# Antibody Fv substitutions against the AclP carrier domain

The target is the carrier domain of the nonribosomal peptide synthetase AclP from Aspergillus oryzae.

Target sequence: TTMNPSSQLLVQQLAAVLEVDTAELDLNSGFVHNGGNSLSAVEFVSRSKSLGVSLSIASILSSTNLRALFTDLLSSE

Starting Fv, with VH and VL each numbered sequentially: VH: QVQLQESGPGLVKPSETLSLTCTVSGFMSKYVAYHWVRQAPGKGLEWLGVIDASGDTDYNTPFTSRLTISVDTSKNQFSLKLSSVTAADTAVYYCARSLFGAFDHWGQGTLVTVSS VL: EIVLTQSPDFQSVTPKEKVTITCRASQSISIYLHWYQQKPDQSPKLLIKHASELVSGIPSRFSGSGSGTDFTLTINSLEAEDAATYYCQQYLGYPYTFGQGTKLEIK

Predicted complex (target, then binder):
Amino acid sequence: TTMNPSSQLLVQQLAAVLEVDTAELDLNSGFVHNGGNSLSAVEFVSRSKSLGVSLSIASILSSTNLRALFTDLLSSE
Amino acid sequence: QVQLQESGPGLVKPSETLSLTCTVSGFMSKYVAYHWVRQAPGKGLEWLGVIDASGDTDYNTPFTSRLTISVDTSKNQFSLKLSSVTAADTAVYYCARSLFGAFDHWGQGTLVTVSS
Amino acid sequence: EIVLTQSPDFQSVTPKEKVTITCRASQSISIYLHWYQQKPDQSPKLLIKHASELVSGIPSRFSGSGSGTDFTLTINSLEAEDAATYYCQQYLGYPYTFGQGTKLEIK
């Protein structure tokens, strides 16, 4: 079923930073398992901040389930 | 439920510093950003600036030399200092929080009057 | 700085009528726009997120549309309680900016 606009925005930013299509992301895995590293984590945090979402580099790099992370983030809405 | 409350003096003399604190009930989410927005009597909304939980700030261009926003997460508070005030700074000051730029929670607002 | 220009500045309206308020951005902002309602002596209240997403608890007579530079807030059947000032706000990036506001009054 279709994700809400806030979720879509996060997934699109993630895909852009990792240079993949959104369909290639495995959101049930972590950032590193999807090809992320410390450089791309910095970029993702920076892009998120400009759109009004605060994330730490450590929390992104240590994530093991992006769906859970984004769900936790969106519970603040 | 999250609630925000502004506090501080309602009267400030010209050339002095306007100082306000916003207290956030409950947890200061690490994912959201905290903002100050003001509204001069009878006028529209003016965004002043933002701070996140790590202390990173951005200020609206006209205020970069006079505005400081700070955060104390141990007290669930963030603050505004606006130096060298004039009558043009008379306004209702709101604190607010945002996620994806949406101001979903606002304080009730506090009127600050700049007068001799 | 991204300037948002609302139209009209003021509108006197009859209950039950359809009302449209427009917001035009000085550059494309995709769907990065929110709408707020503010009644006298109250804090603004979020109505619409991401140009078109109705916020939980807001009556379904409110809707938003648009992308790019042109956005519309619609009240399908105006009620007396909708008398207020309405603001659009962009979040493409800092500094965030608001439109100048549109005041609706009951005829």

Every structure and outcome described here comes from computational prediction, and none from measurement.

1. Q: What does VH V32→A/D104→R do to the starting design? A: Predicted affinity is about the same, so the starting design remains the parent. VH V32 only grazes target S54 and S76, and VH D104 only grazes target S76 and E77. Their replacements are just as peripheral, and the arginine forms no salt bridge with target E77. VH F100 also loses contact with target L9, at no apparent net cost.

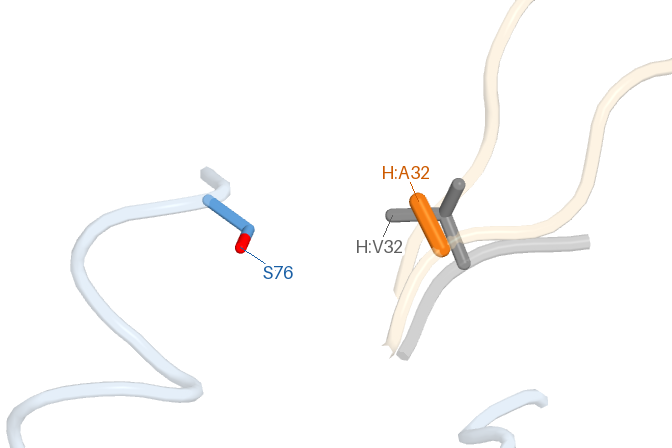
VH V32→A near target S76, with the old side chain gray, the new one orange and the target blue. Throughout, dashed lines are the polar contacts of just the one model drawn; the text follows the consensus of the predictions, so the two can differ.

2. Q: How does VH Y31→S fare? A: It brings a large predicted loss. In the parent, this CDR-H1 tyrosine pairs its backbone with that of target S54, rests against target L55, L69, D72 and L73, and hydrogen-bonds to D72. With serine, the complex cannot be modelled reliably. Serine retains a hydroxyl but probably lacks the reach and surface to cover this leucine-rich patch.

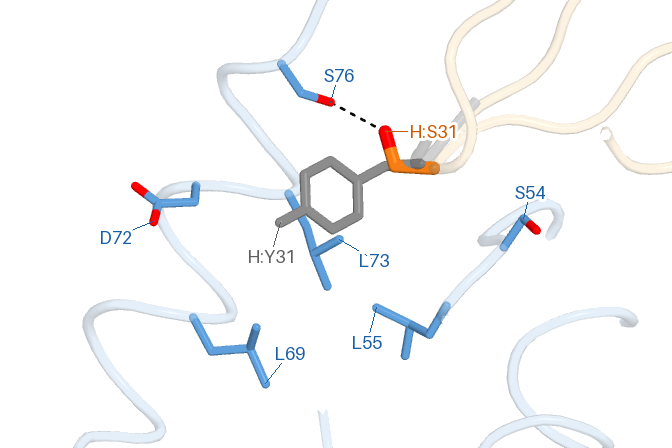
VH Y31→S with target S54, L55, L69, D72 and L73.

3. Q: What follows from VH Y31→N? A: Predicted affinity is much lower, and no dependable binding arrangement emerges. Asparagine can form hydrogen bonds, but its short, polar side chain is likely a poor substitute for an aromatic ring against target L55, L69 and L73.

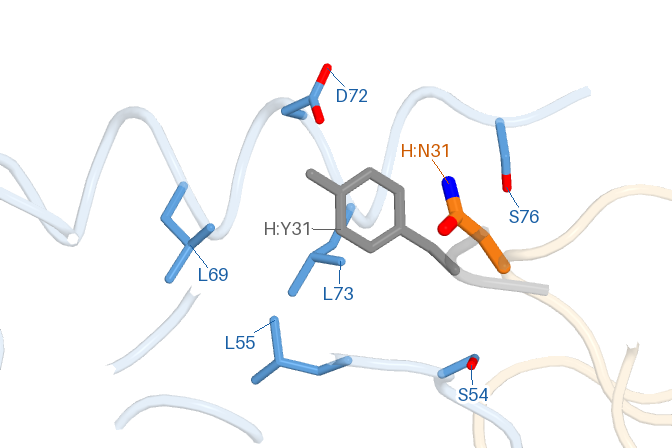
VH Y31→N with target S54, L55, L69, D72 and L73.

4. Q: What is the effect of VH S29→D/K30→S? A: The result is a predicted gain, and this variant becomes the parent. Before and after, VH position 29 hydrogen-bonds to target S76, and the backbone of VH position 30 bonds to target S54. These unchanged contacts do not explain the gain. CDR-H1 becomes more negative, which may matter, but neither substitution can be credited alone.

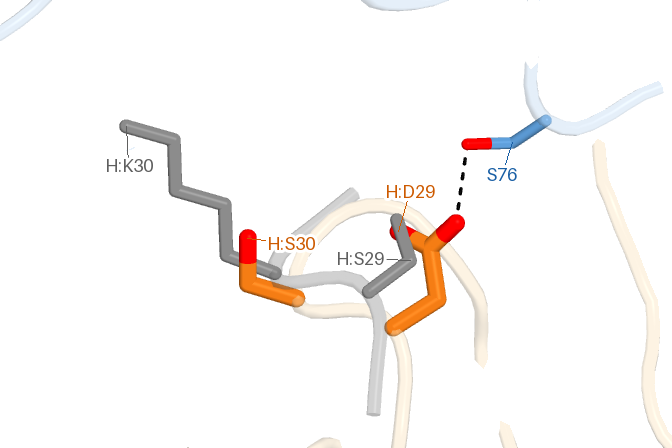
VH S29→D/K30→S near target S76.

5. Q: How does VH F100→I compare with the parent? A: It shows a large predicted loss. This CDR-H3 phenylalanine nestles among target S6, L10, V53, L73 and L74, while its backbone hydrogen-bonds to that of target G52. The isoleucine variant cannot be placed on the target with confidence. Hydrophobicity alone seems insufficient, since a smaller, branched side chain may not fill the space that suits a flat ring.

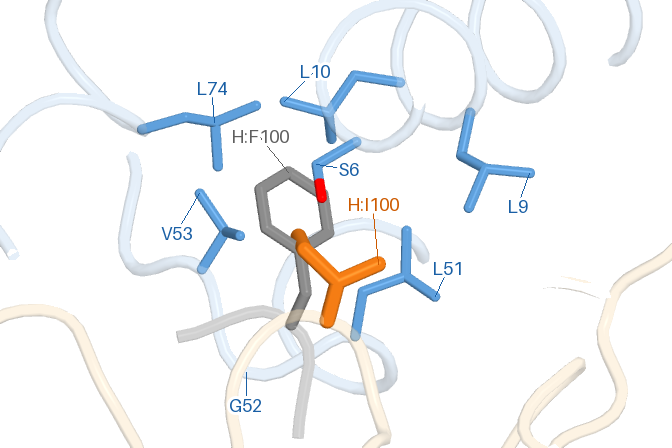
VH F100→I among target S6, L10, G52, V53 and L74.

6. Q: What happens with VH A33→M? A: Predicted affinity is higher, and the methionine is carried forward. Alanine at this CDR-H1 position only brushes target G52, whereas methionine lies against target K49, G52 and S54. A long, flexible side chain can follow the surface of a loop, although the added contact is not necessarily the cause of the gain.

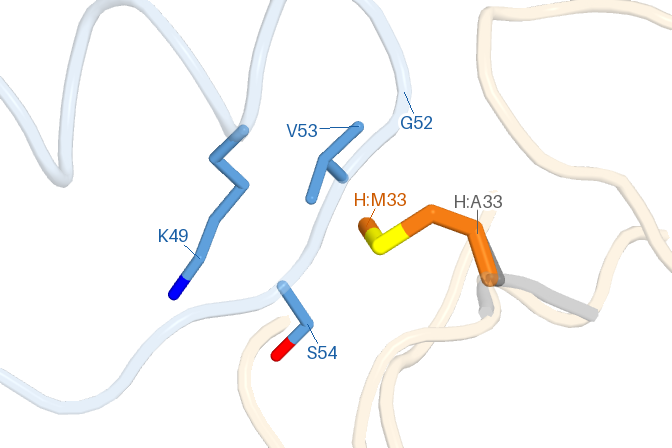
VH A33→M beside target K49, G52, V53 and S54.

7. Q: Where does VH S30→E/VL Y91→P leave the design? A: Predicted affinity is essentially unchanged, and the parent stays. VH E30 keeps the backbone bond to target S54 but brings a negative charge near target D72. In CDR-L3, proline gives up the tyrosine's contacts with target L9 and L51. Elsewhere, VH Y31, VH F100 and VL I31 gain contact with target L69, S7 and P5, respectively. The salt bridge from VH D56 to target K49 disappears, as do the contacts of VH F100 with target L74 and VL Y32 with target L51. These shifts may offset one another.

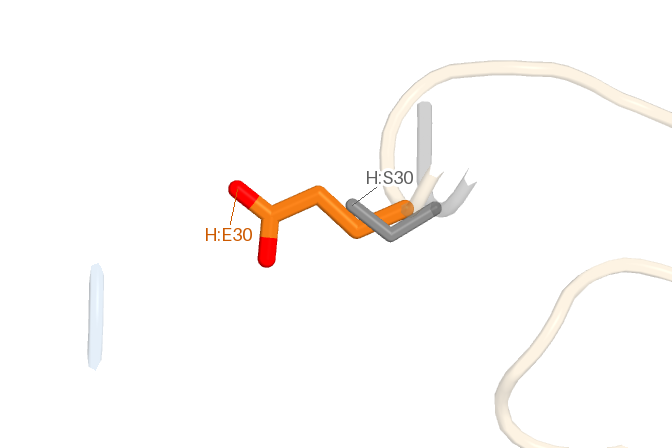
VH S30→E, with no target residue near enough to be shown.

8. Q: What comes of VH S30→N/F100→H? A: Predicted affinity falls sharply. The parent bonds to target S54 through the VH S30 backbone and sets VH F100 against target L10, V53, L73 and L74, among others, while the variant has no trustworthy bound structure. A more polar ring plausibly suits that hydrophobic pocket poorly, but this trial cannot separate the two substitutions.

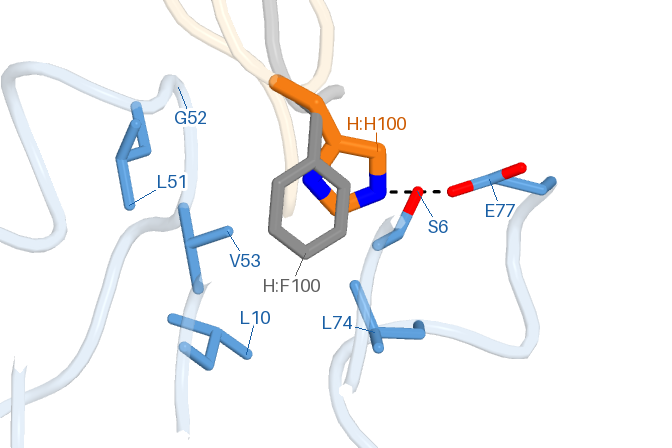
VH F100→H among target S6, L10, V53, L74 and E77.

9. Q: How does the design respond to VH G101→I? A: There is a large predicted loss. This CDR-H3 glycine makes only glancing contact with target L51 and G52, yet isoleucine leaves the binding geometry uncertain. There may be no room for a bulky side chain, or the loop may need glycine's backbone freedom to position the neighboring VH F100.

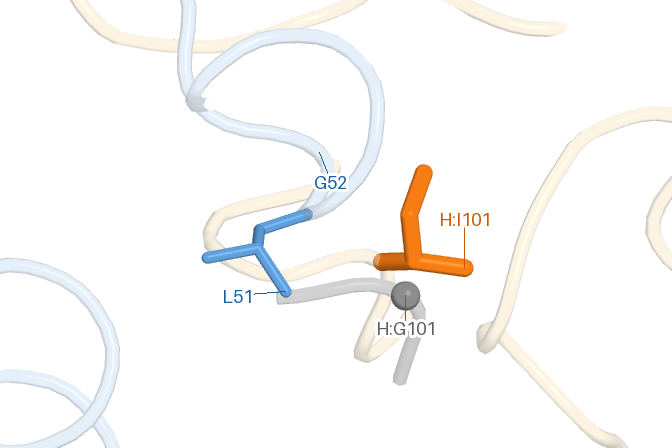
VH G101→I beside target L51 and G52.

10. Q: What does VH M33→G do? A: Predicted affinity holds about level, and the parent keeps methionine. Glycine gives up the contacts with target K49, G52 and S54, and VL Y91 loses contact with target L51. Since methionine outperforms alanine but roughly ties with glycine, packing alone does not explain the results at this position.

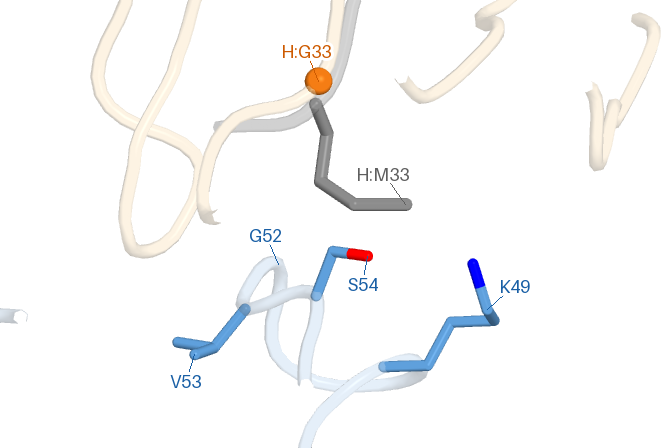
VH M33→G beside target K49, G52, V53 and S54.

11. Q: What is the outcome of VL Y91→Q? A: Predicted affinity is far lower. Glutamine trades the tyrosine's packing against target L9 and L51 for a hydrogen bond to the L51 backbone. VH F100 also loses contact with target L74, and VL Y94 with target K49. Removing the ring is an incomplete explanation, because proline is tolerated here alongside VH S30→E. A polar amide at this spot may instead unsettle the surrounding interface.

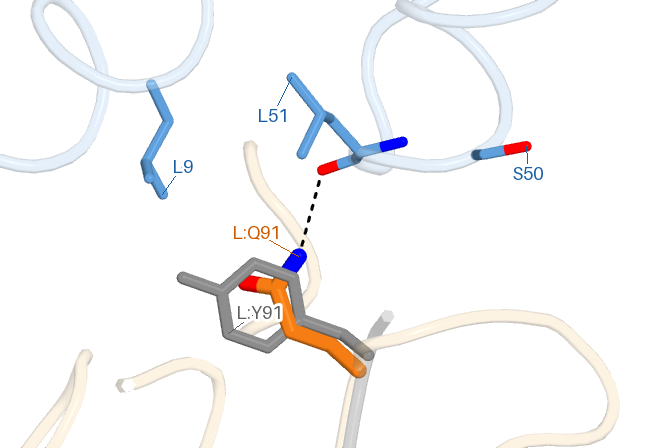
VL Y91→Q near target L9, S50 and L51.

12. Q: How does VH Y31→L turn out? A: A large predicted loss follows. The parent's tyrosine lies against target L55, D72 and L73 and hydrogen-bonds to D72, whereas the leucine variant yields no reliable complex. Leucine is hydrophobic but cannot make that side-chain bond. Together with the serine and asparagine results, this suggests that the site favors a broad ring with a polar tip.

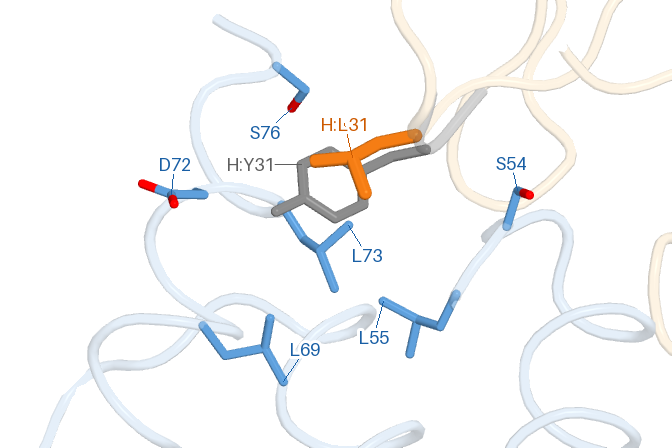
VH Y31→L with target S54, L55, D72 and L73.

13. Q: What results from VH Y31→S/D52→L? A: Predicted affinity drops steeply, and the Fv's placement becomes uncertain. Besides removing the tyrosine, this pair replaces a CDR-H2 aspartate that touches and hydrogen-bonds to target S54. VH Y31→S alone gives a large loss in an earlier parent and could account for this one, so the effect of VH D52→L remains unknown.

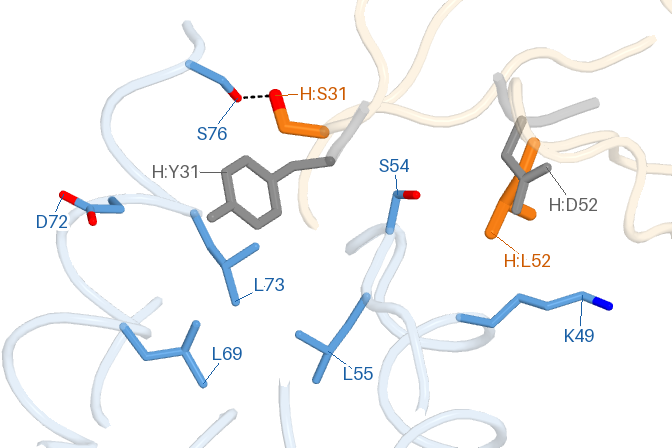
VH Y31→S/D52→L with target K49, S54, L55, D72 and L73.

14. Q: What is the effect of VL Y96→W? A: The predicted loss is large. This CDR-L3 tyrosine hydrogen-bonds to the target backbone at S50 and G52, while tryptophan simply leans on G52. The larger ring has no hydroxyl, and its packing apparently cannot make up for the missing polar bonds.

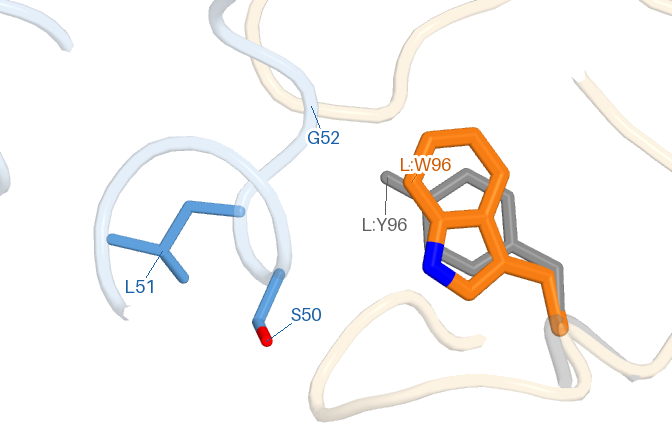
VL Y96→W beside target S50, L51 and G52.

15. Q: How does VH F100→D/VL L92→E fare? A: Predicted affinity is much lower, with no convincing model of the complex. One new negative charge replaces the ring in the target's hydrophobic pocket, and the other replaces a CDR-L3 leucine that only skims target S50 and L51. The parent's contacts make the VH substitution the likelier cause, though the pair alone cannot establish that.

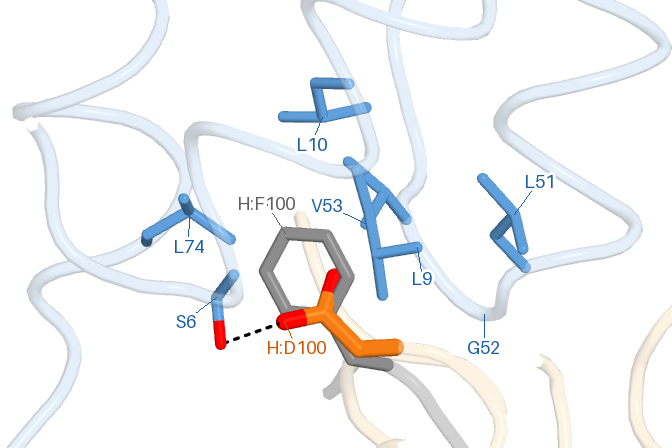
VH F100→D among target S6, L9, L10, V53 and L74.

16. Q: What does VH F100→D do by itself? A: It produces a large predicted loss, so the VL substitution is not needed to explain the previous result. Again the bound arrangement is unresolved. Aspartate is short and costly to strip of water, which probably makes it a poor match for target L10, V53, L73 and L74.

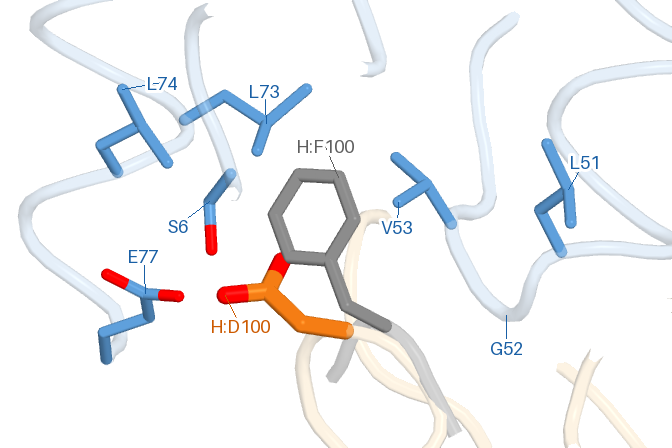
VH F100→D laid onto the parent's pose, with target S6, V53, L73, L74 and E77.

17. Q: What happens with VH D29→T? A: Predicted affinity is lower, so aspartate stays. VH D29 hydrogen-bonds to target S76, which threonine hardly reaches. The original serine also makes this bond, so its absence may contribute to the loss here without explaining the gain in trial 4.

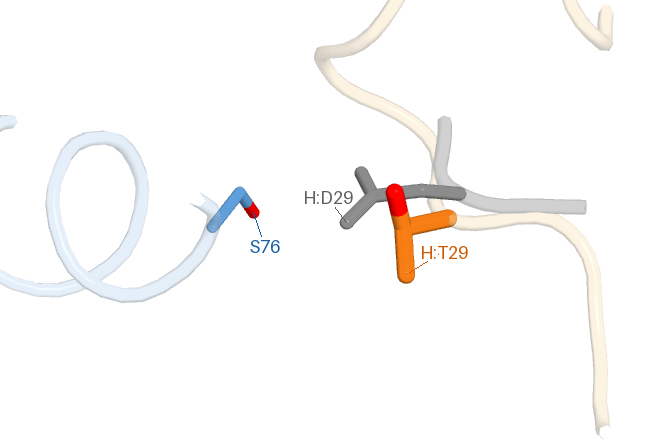
VH D29→T near target S76.

18. Q: How does VL Y32→L compare with the parent? A: It gives a predicted gain and is carried forward. The CDR-L1 tyrosine contacts target L9 and L51, while leucine keeps only L9, and VL Y91 also loses contact with target L51. A smaller aliphatic side chain may sit more comfortably against the target helix, but the contacts themselves do not account for the gain.

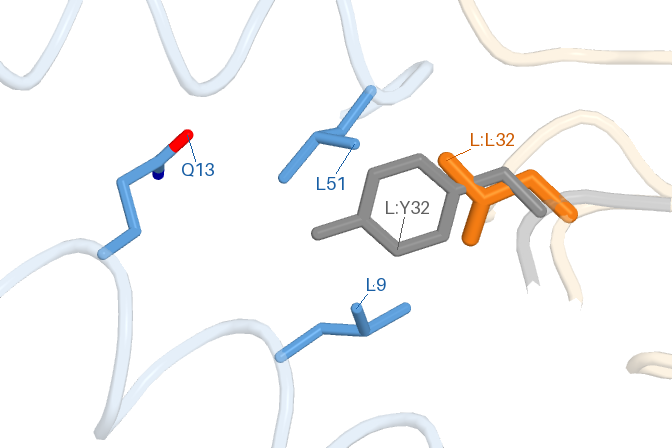
VL Y32→L near target L9, Q13 and L51.

The best design overall comes from trial 18 and carries VH S29→D/K30→S/A33→M with VL Y32→L. Its predicted affinity is much higher than that of the starting design, and its interface is modelled with confidence.

Final design: VH: QVQLQESGPGLVKPSETLSLTCTVSGFMDSYVMYHWVRQAPGKGLEWLGVIDASGDTDYNTPFTSRLTISVDTSKNQFSLKLSSVTAADTAVYYCARSLFGAFDHWGQGTLVTVSS VL: EIVLTQSPDFQSVTPKEKVTITCRASQSISILLHWYQQKPDQSPKLLIKHASELVSGIPSRFSGSGSGTDFTLTINSLEAEDAATYYCQQYLGYPYTFGQGTKLEIK

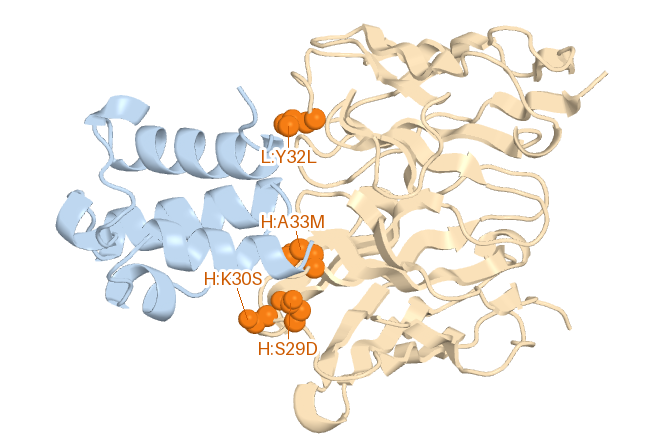
The final complex, with the target pale blue, the binder pale orange and the side chains that differ from the start as orange spheres.

Against this target, the predictions favor a binder built around two aromatic residues. VH F100 occupies the pocket lined by target L10, V53, L73 and L74, while VH Y31 covers target L55 and L73 and hydrogen-bonds to D72. Both also pair with the target's loop backbone, at G52 and S54, respectively. Glycine is favored at VH 101 and tyrosine at VL 96, although the latter's hydrogen bonds are not among the final model's main contacts.

Around this core, the predictions favor VH D29 together with VH S30, and leucine at VL 32 against target L9. Methionine is preferred to alanine at VH 33, though glycine does about as well. The final model also matches charges, with VH D52 and VH D56 facing target K49, and VL K49 facing target E77. VH L99 adds hydrophobic contact with target V53 and L73. No trial isolates the contribution of those charged residues or of VH L99.

The substitutions to avoid, by these predictions, are nonaromatic residues at VH 31 or VH 100, isoleucine at VH 101, threonine at VH 29, glutamine at VL 91 and tryptophan at VL 96.